Fitting a Helical Minibinder to a MarR Family Regulator

A protein surface that mixes aromatic rings, aliphatic side chains and charged groups poses a double problem: a partner must cover the oily parts while repaying any polar group that it strips of water. The target here, a MarR family transcriptional regulator from Moraxellaceae, presented such a surface across its helices and loops.

The target sequence was: MKSNSNSNSIVDKWGETSCSLGWVAIPTLLLFSQKELSITASEMNILMNLVAHWWEKSKKPFPSQGAIAYRTGLSIKTVQRSLGSLEKKGLISKTPTPRSNFLTRGRNMYDLSPLVSRLSEVSEKVLEDMTSRKNMVTYDGK

The 68-residue minibinder began as: GQEEKDRILFGVAVNLVLILFHKMGVEASDETKGKLAKIMFDMVKNGSTFAEAIKHIKKLIQKIKDNQ

Here is the predicted structure of the unmutated complex.
């Protein structure tokens, strides 16, 4: 029995063990728009870690900053700085989780809808730049 | 210190439990997810590996799924 779903294709590429905690989907255009959005490498790492907990449009991820630091090997100060920079750039926003909920207290809920809006705004320019730069990209451009 | 390590460990456990519920397609209350995160935290703090704890938590989630 062989699957026709995207989940099975990803498992075929990465193997069952590597997918034991699932996978993270990001639009290709996000990767291609990092310069246009002024996203640094650390910030991109943090964004992917937020997206890993963002499974439905209406349900904001709320991973703890300590857990992100633990699994990435970044210091908690670096995680905090990157999150602050992303918010200052208008790419995410955050609100505290309710203090009454043992599961979530002391965390933030992260809204990625600003990123989605900004990506939409730059997408035409990014695609145009890629088309006009096709020869330059193949020559390294330097 | 040890209190900071425990806080981080519990946060890791919560994140893993949330991922496992999502991957297995199982709905549960925040209270239930918190209980499973505490179980994972206690297991690892008492010497279990994360691999052992994940295996145990998956069995608990499957049991919840079977009762829905």
């Amino acid at each position: 029995m062989k699957s026709n779903s995207n989940s099975n294709s990803i498992v075929d590429k990465w193997g069952e063990t590597s997918c034991s905690l699932g996978w993270v989907a990001i639009p290709t255009l996000l990767l291609f728009s990092q310069k246009e959005l002024s996203i640094t490498a650390s910030e991109m790492n943090i964004l992917m870690n937020l997206v890993a907990h963002w499974w439905e449009k209406s349900k904001k991820p709320f991973p703890s900053q300590g857990a992100i630091a633990y699994r990435t090997g970044l210091s908690i100060k670096t995680v905090q700085r990157s999150l602050g920079s992303l918010e200052k750039k208008g790419l995410i926003s955050k609100t505290p989780t309710p203090r009454s909920n043992f599961l979530t207290r002391g965390r933030n809920m992260y809204d990625l809808s600003p990123l989605v809006s900004r990506l939409s705004e730059v997408s035409e320019k990014v695609l145009e730049d890629m088309t006009s730069r096709k020869n330059m990209v193949t020559y390294d451009g330097k | 210190g040890q209190e900071e390590k425990d806080r981080i460990l519990f946060g890791v456990a919560v994140n893993l439990v949330l991922i496992l519920f999502h991957k297995m397609g199982v709905e549960a209350s925040d209270e239930t997810k918190g209980k499973l995160a505490k179980i994972m935290f206690d297991m690892v703090k008492n010497g279990s590996t994360f691999a052992e704890a994940i295996k145990h938590i998956k069995k608990l989630i499957q049991k919840i799924k079977d009762n829905q």

All structures and outcomes below were computed predictions, untested by experiment. Each round mutated the best design so far, called the baseline, and mutated positions always belong to the binder.

Round 1 tested Val12→Glu + His22→Gln, and the predicted verdict was an impaired binder. Neither this variant nor the starting design could be placed reliably on the target, so no contacts explained the difference.

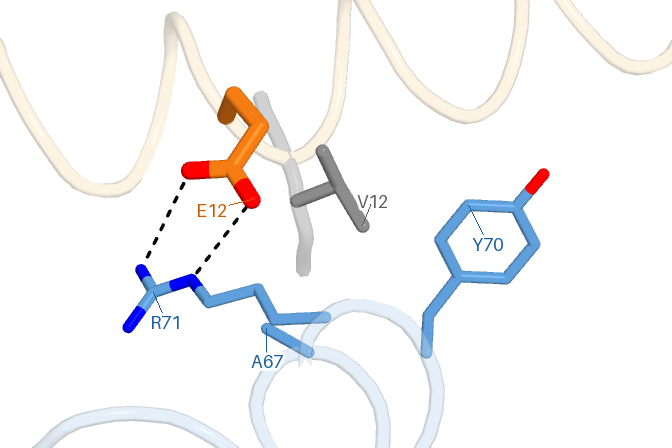
Val12→Glu is shown near target Ala67, Tyr70 and Arg71, with the old side chain gray, the new one orange and target residues blue. Dashes in these pictures mark polar contacts in a single prediction; only those that persist from model to model count as bonds in the text.

In round 2, Gly11→Asp + Lys23→His + Leu60→Ile shifted predicted binding favorably. A defined complex emerged, in which Asp11 lay against target Ser64 and held target Arg107 through a salt bridge and a hydrogen bond from its own backbone. His23 rested on target Leu21 and Gly22, while Ile60 made no lasting contact. Charge pairing plausibly helped orient the first helix, although no mutation was tested alone. All three entered the baseline.

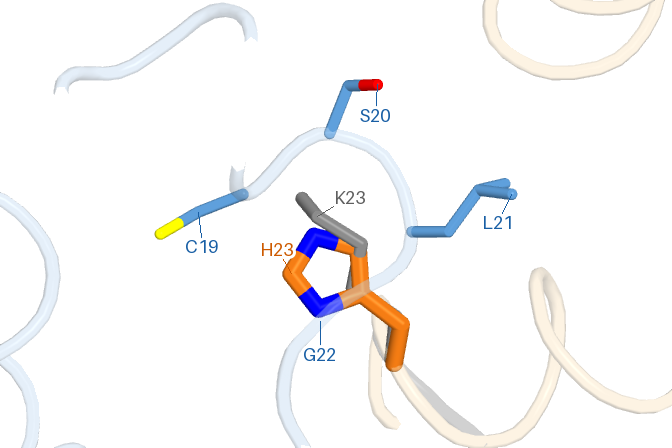
Lys23→His is shown beside target Ser20, Leu21 and Gly22.

Round 3 made the change His22→Ile + Lys33→Phe, and the outcome was a steep decline in predicted binding. His22 had leaned on target Trp55 and Lys33 had grazed target Leu103; now the binder had no dependable placement. Greater hydrophobicity beside hydrophobic partners was evidently not enough.

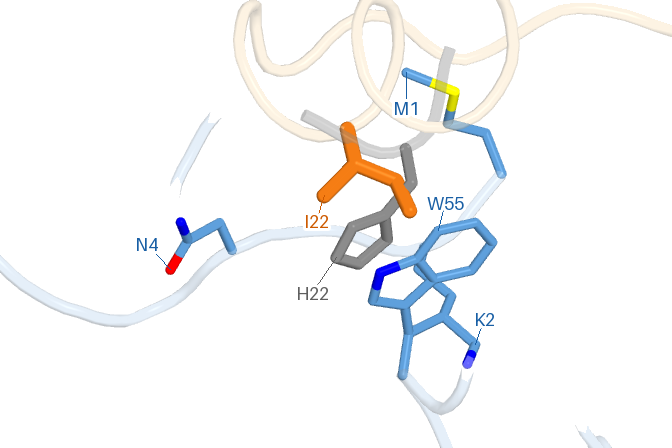
His22→Ile is shown near target Trp55.

Introducing Asn15→His + His22→Val in round 4 gave much looser modelled binding, with no defined complex. Asn15 had fitted against target His53 and Pro63 and hydrogen-bonded to target Arg107. A ring may have crowded that space, while valine may have covered target Trp55 poorly.

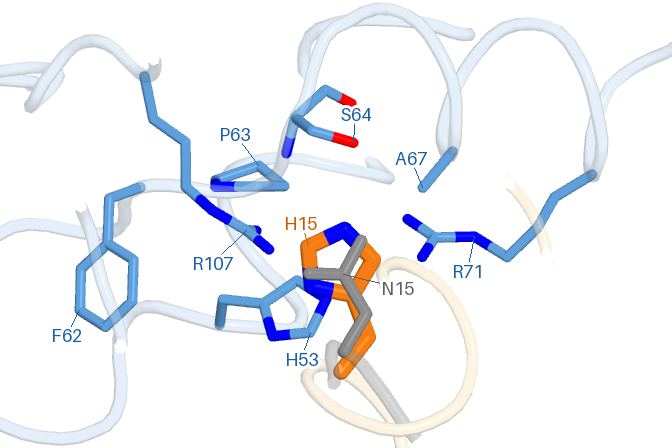
Asn15→His is shown among target His53, Pro63 and Arg107.

Round 5 evaluated Ile19→Ser + His23→Lys, which badly hurt predicted binding and left the docking uncertain. Ile19 had spanned target Leu21, His53 and Trp55, a patch that small, polar serine probably could not cover. His23 and its contacts were replaced too, so the blame could not be divided.

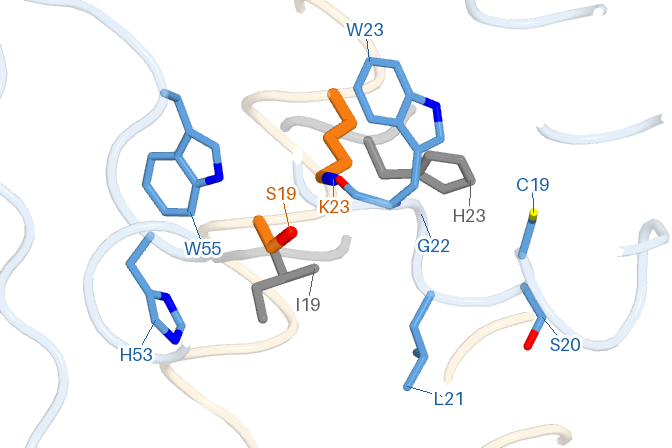
Ile19→Ser + His23→Lys is shown with target Leu21, Gly22, His53 and Trp55.

Upon Asn15→Gln + Leu16→Gly + His22→Asp in round 6, the complex was predicted to form far less readily, and no trustworthy arrangement remained. Glycine removed the side chain that had touched target Leu21 and may have loosened the helix, while the other mutations altered the partners of target Arg107 and Trp55.

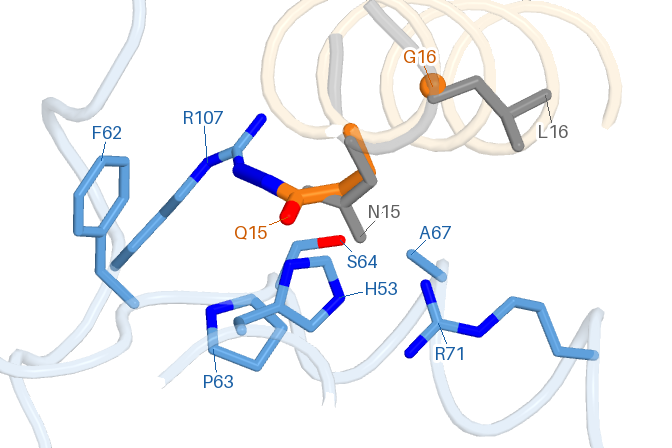
Asn15→Gln + Leu16→Gly is shown near target His53, Pro63 and Arg107.

Round 7 tested Asn15→Asp + Ile19→Pro, and the predicted verdict was a greatly improved binder. Where asparagine had offered target Arg107 a hydrogen bond, Asp15 formed a salt bridge; it also hydrogen-bonded to the backbone of target Ser64 and nestled against target His53 and Ala67. Pro19 kept only target Trp55 of isoleucine's three partners. Binder Asp11 lost its backbone hydrogen bond, and binder His23 left target Leu21. A second carboxylate on the arginine, added without extra bulk, may have outweighed these losses, though the two mutations were not separated. Both joined the baseline.

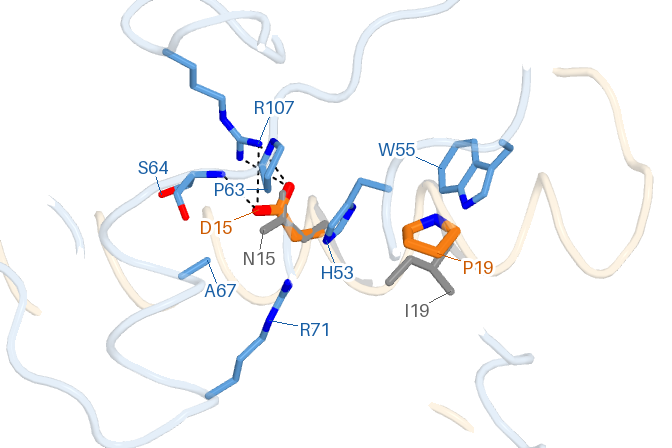
Asn15→Asp + Ile19→Pro is shown with target His53, Trp55, Ser64 and Arg107.

Placed in this baseline in round 8, Leu9→Pro + Asp11→Glu + Asp15→Ala shifted predicted binding very unfavorably, leaving no reliable complex. Both partners of target Arg107 were altered, one lengthened and one stripped of charge. Leu9 had only brushed target Tyr70, but proline there may also have distorted the helix.

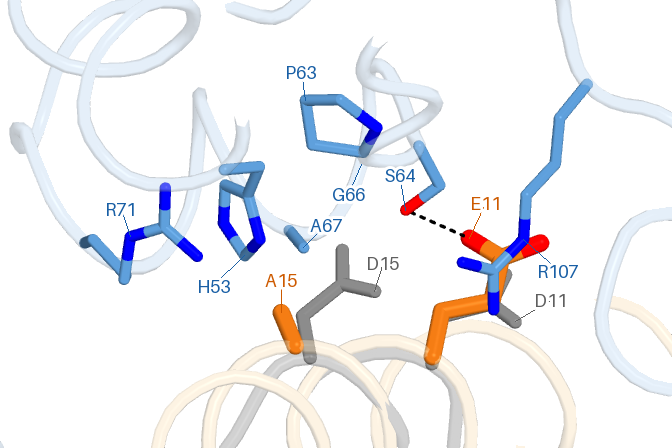
Asp11→Glu + Asp15→Ala is shown near target His53, Ser64 and Arg107.

The change in round 9 was His22→Tyr + Lys33→Met, and predicted binding declined. Tyr22 stayed against target Trp55 and added a hydrogen bond to its backbone, while Met33 gave up a marginal touch on target Leu103. These contacts did not explain the decline.

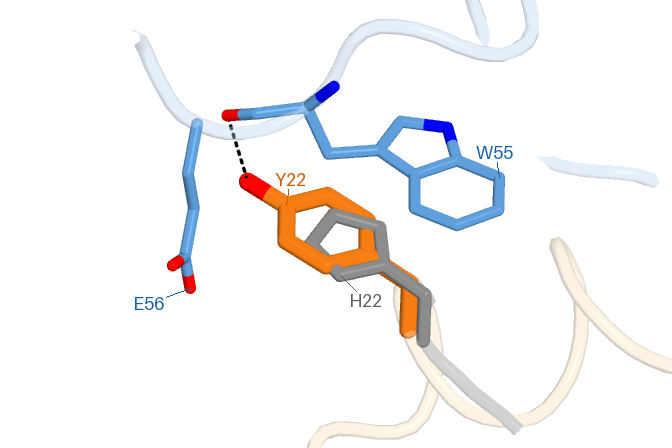
His22→Tyr is shown beside target Trp55 and Glu56.

Introducing His22→Gln + Asp30→Glu + Gly34→Glu in round 10 gave looser computed binding. In the second helix, Asp30 had hydrogen-bonded to target Asn101 and pressed on target Leu103, whereas Glu30 only skimmed both. Gln22 still met target Trp55, Glu34 settled on target Leu103, and binder His23 regained target Leu21. The longer acid at position 30 may have spoiled a close fit that these gains could not replace.

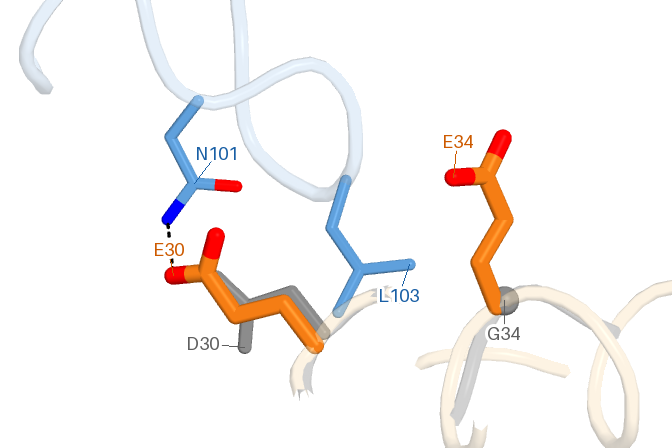
Asp30→Glu + Gly34→Glu is shown with target Asn101 and Leu103.

Round 11 evaluated Pro19→Ile + Lys38→Gln + Ser48→Thr, which neither clearly helped nor hurt predicted binding, so the baseline stood. Ile19 again reached target Leu21 and His53 as well as Trp55, while binder Asp15 lost target Ala67. Positions 38 and 48 stayed out of the interface. Proline thus appeared dispensable, pointing indirectly to Asp15 as the source of the gain in round 7.

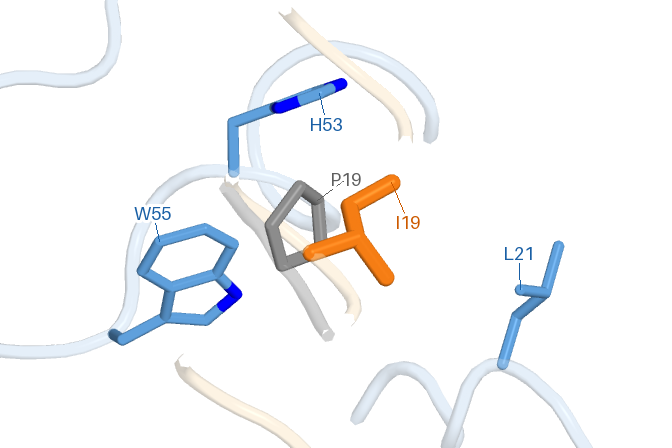
Pro19→Ile is shown against target Leu21, His53 and Trp55.

Upon Leu9→Ile + Asp11→Glu in round 12, the modelled complex formed less readily. Glu11 kept its contacts with target Ser64 but traded the salt bridge to target Arg107 for a backbone hydrogen bond. Ile9 lost a faint touch on target Tyr70, and binder Ile8 gained target Gly66. Since the charge was unchanged, the carboxylate's placement probably mattered.

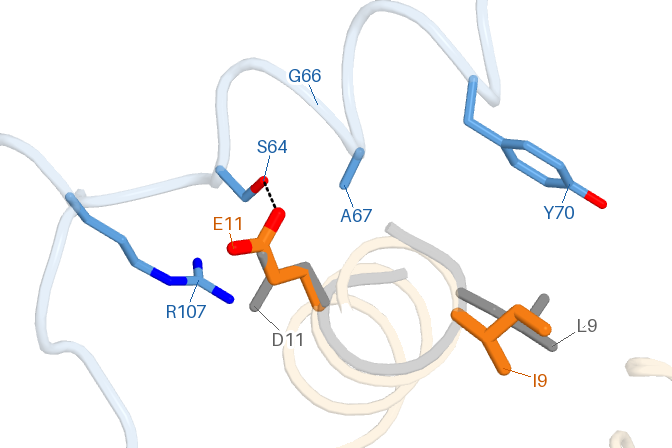
Leu9→Ile + Asp11→Glu is shown near target Ser64, Tyr70 and Arg107.

Round 13 tested Asp11→Gln + Val12→Trp, and the predicted verdict was a severely impaired binder with no settled position. Neutral glutamine could not form the salt bridge to target Arg107, and tryptophan was probably too large for valine's place against target Ala67 and Tyr70.

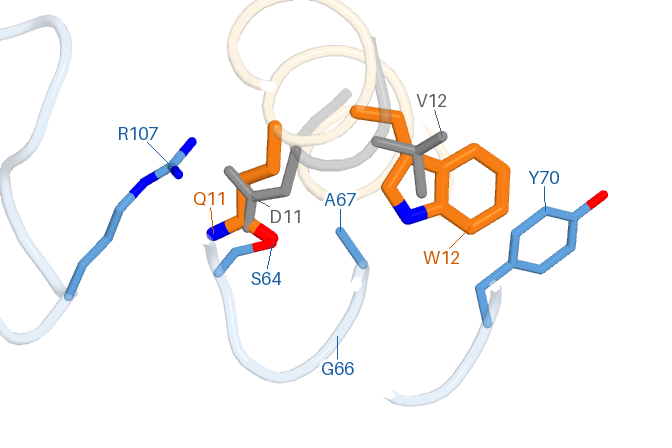
Asp11→Gln + Val12→Trp is shown with target Ser64, Ala67, Tyr70 and Arg107.

In round 14, Phe10→Tyr + Val12→Ile + Pro19→Leu shifted predicted binding sharply for the worse. Tyr10 grazed target Leu103, Ile12 kept valine's partners, and Leu19 added target His53. Binder Asp11 regained its backbone hydrogen bond, and binder Asp15 gained a salt bridge to target Arg71 while losing target Ala67. However, binder Ile8 and Phe50 both came off target Tyr70. The extra bulk may have displaced the binder, though no single cause was isolated.

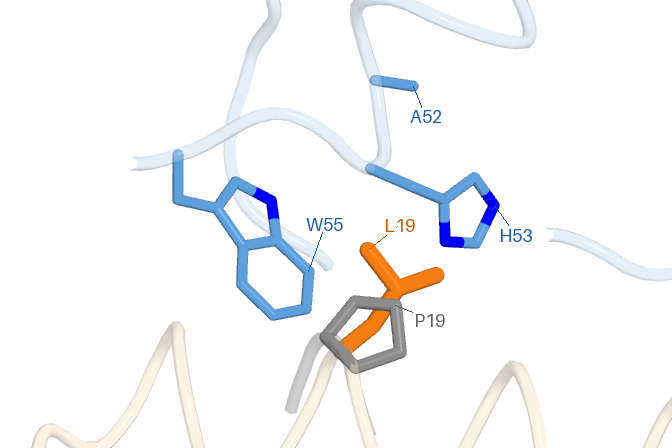
Pro19→Leu is shown beside target Ala52, His53 and Trp55.

Round 15 made the change Asp11→Gly + Pro19→Ile + Gly34→Glu, and the computed outcome was a decline. Gly11 offered target Arg107 only a backbone hydrogen bond, forfeiting the salt bridge and the hold on target Ser64. Ile19 recovered its broader packing, Glu34 met target Phe102 and Leu103, and binder Asp15 again exchanged target Ala67 for Arg71. The additions apparently could not make up for the missing aspartate.

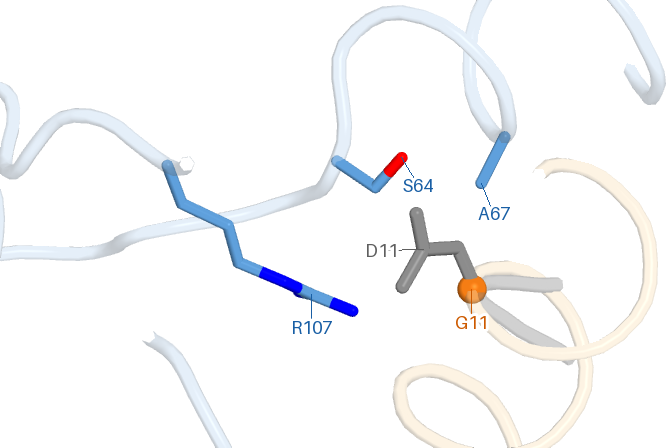
Asp11→Gly is shown near target Ser64, Ala67 and Arg107.

Introducing His22→Phe + Lys33→Thr + Phe50→Tyr in round 16 gave looser predicted binding. Phe22 and Tyr50 retained target Trp55 and Tyr70, respectively, Thr33 sat more firmly on target Leu103, and binder Leu9 closed onto target Tyr70. The contacts offered no explanation for the loss.

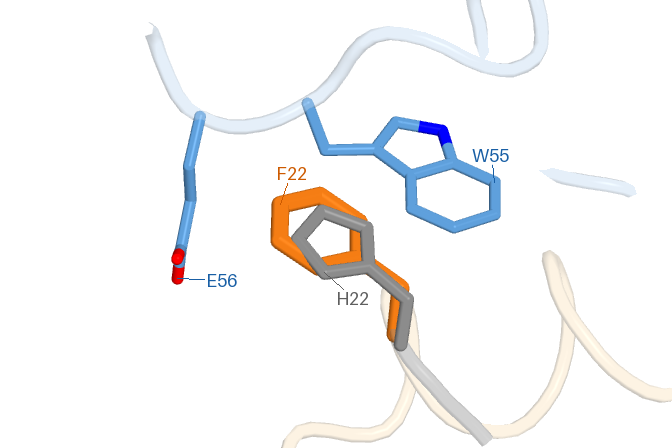
His22→Phe is shown beside target Trp55 and Glu56.

Round 17 evaluated Pro19→Ser + His23→Lys, which hurt predicted binding. Ser19 scarcely reached target His53 and Trp55, although Lys23 touched target Leu21 as well as Gly22. Binder Asp15 and Asp30 lost their packing on target Ala67 and Leu103, respectively. As in round 5, poor coverage of the tryptophan was a plausible cause, inseparable from the effect of lysine.

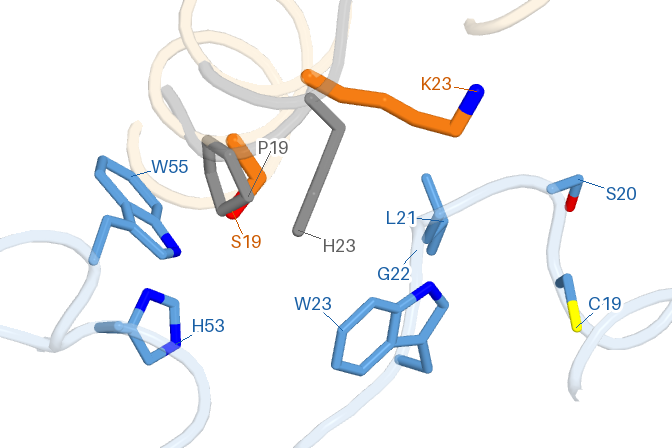
Pro19→Ser + His23→Lys is shown with target Leu21, Gly22, His53 and Trp55.

The best design was therefore the baseline from round 7, carrying Gly11→Asp + Asn15→Asp + Ile19→Pro + Lys23→His + Leu60→Ile. It had a confidently modelled interface and was predicted to bind far better than the starting design.

Its sequence was: GQEEKDRILFDVAVDLVLPLFHHMGVEASDETKGKLAKIMFDMVKNGSTFAEAIKHIKKIIQKIKDNQ

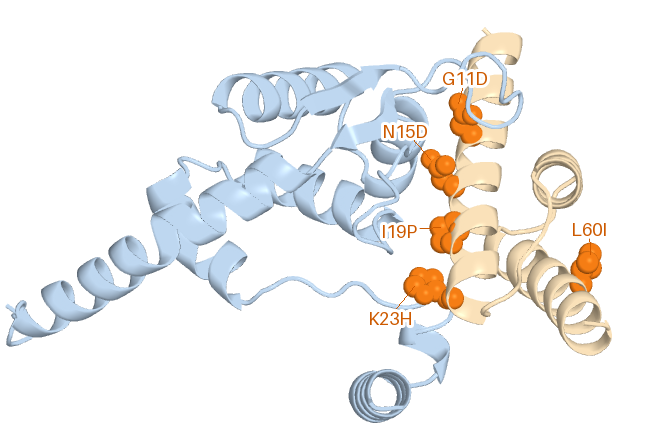
The whole final complex is shown with the target pale blue, the binder pale orange and the side chains that differ from the start as orange spheres.

For this target, the predictions favored a first helix presenting two short carboxylates, Asp11 and Asp15, one turn apart and both engaging target Arg107 and Ser64. Nonpolar contacts surrounded this pair: binder Ile8, Val12 and Phe50 on target Tyr70, binder Leu16, Leu20 and Ile54 on target Leu21, and binder Val14 and Leu18 on target Leu103 and Phe62, respectively. Target Trp55 was best served by proline or isoleucine at binder position 19 together with His22, while binder His23 covered target Gly22. Binder Asp30 and Lys58 added hydrogen bonds to target Asn101 and the backbone of target Ser20. Several of these positions were never varied.

The predictions disfavored variants that lengthened or neutralized the interface aspartates, enlarged Val12, put serine or leucine at position 19, or replaced His22. Because these mutations always came with others, each warning remained an inference. Overall, well-placed charges and side chains of fitting size appeared to count for more than additional contacts.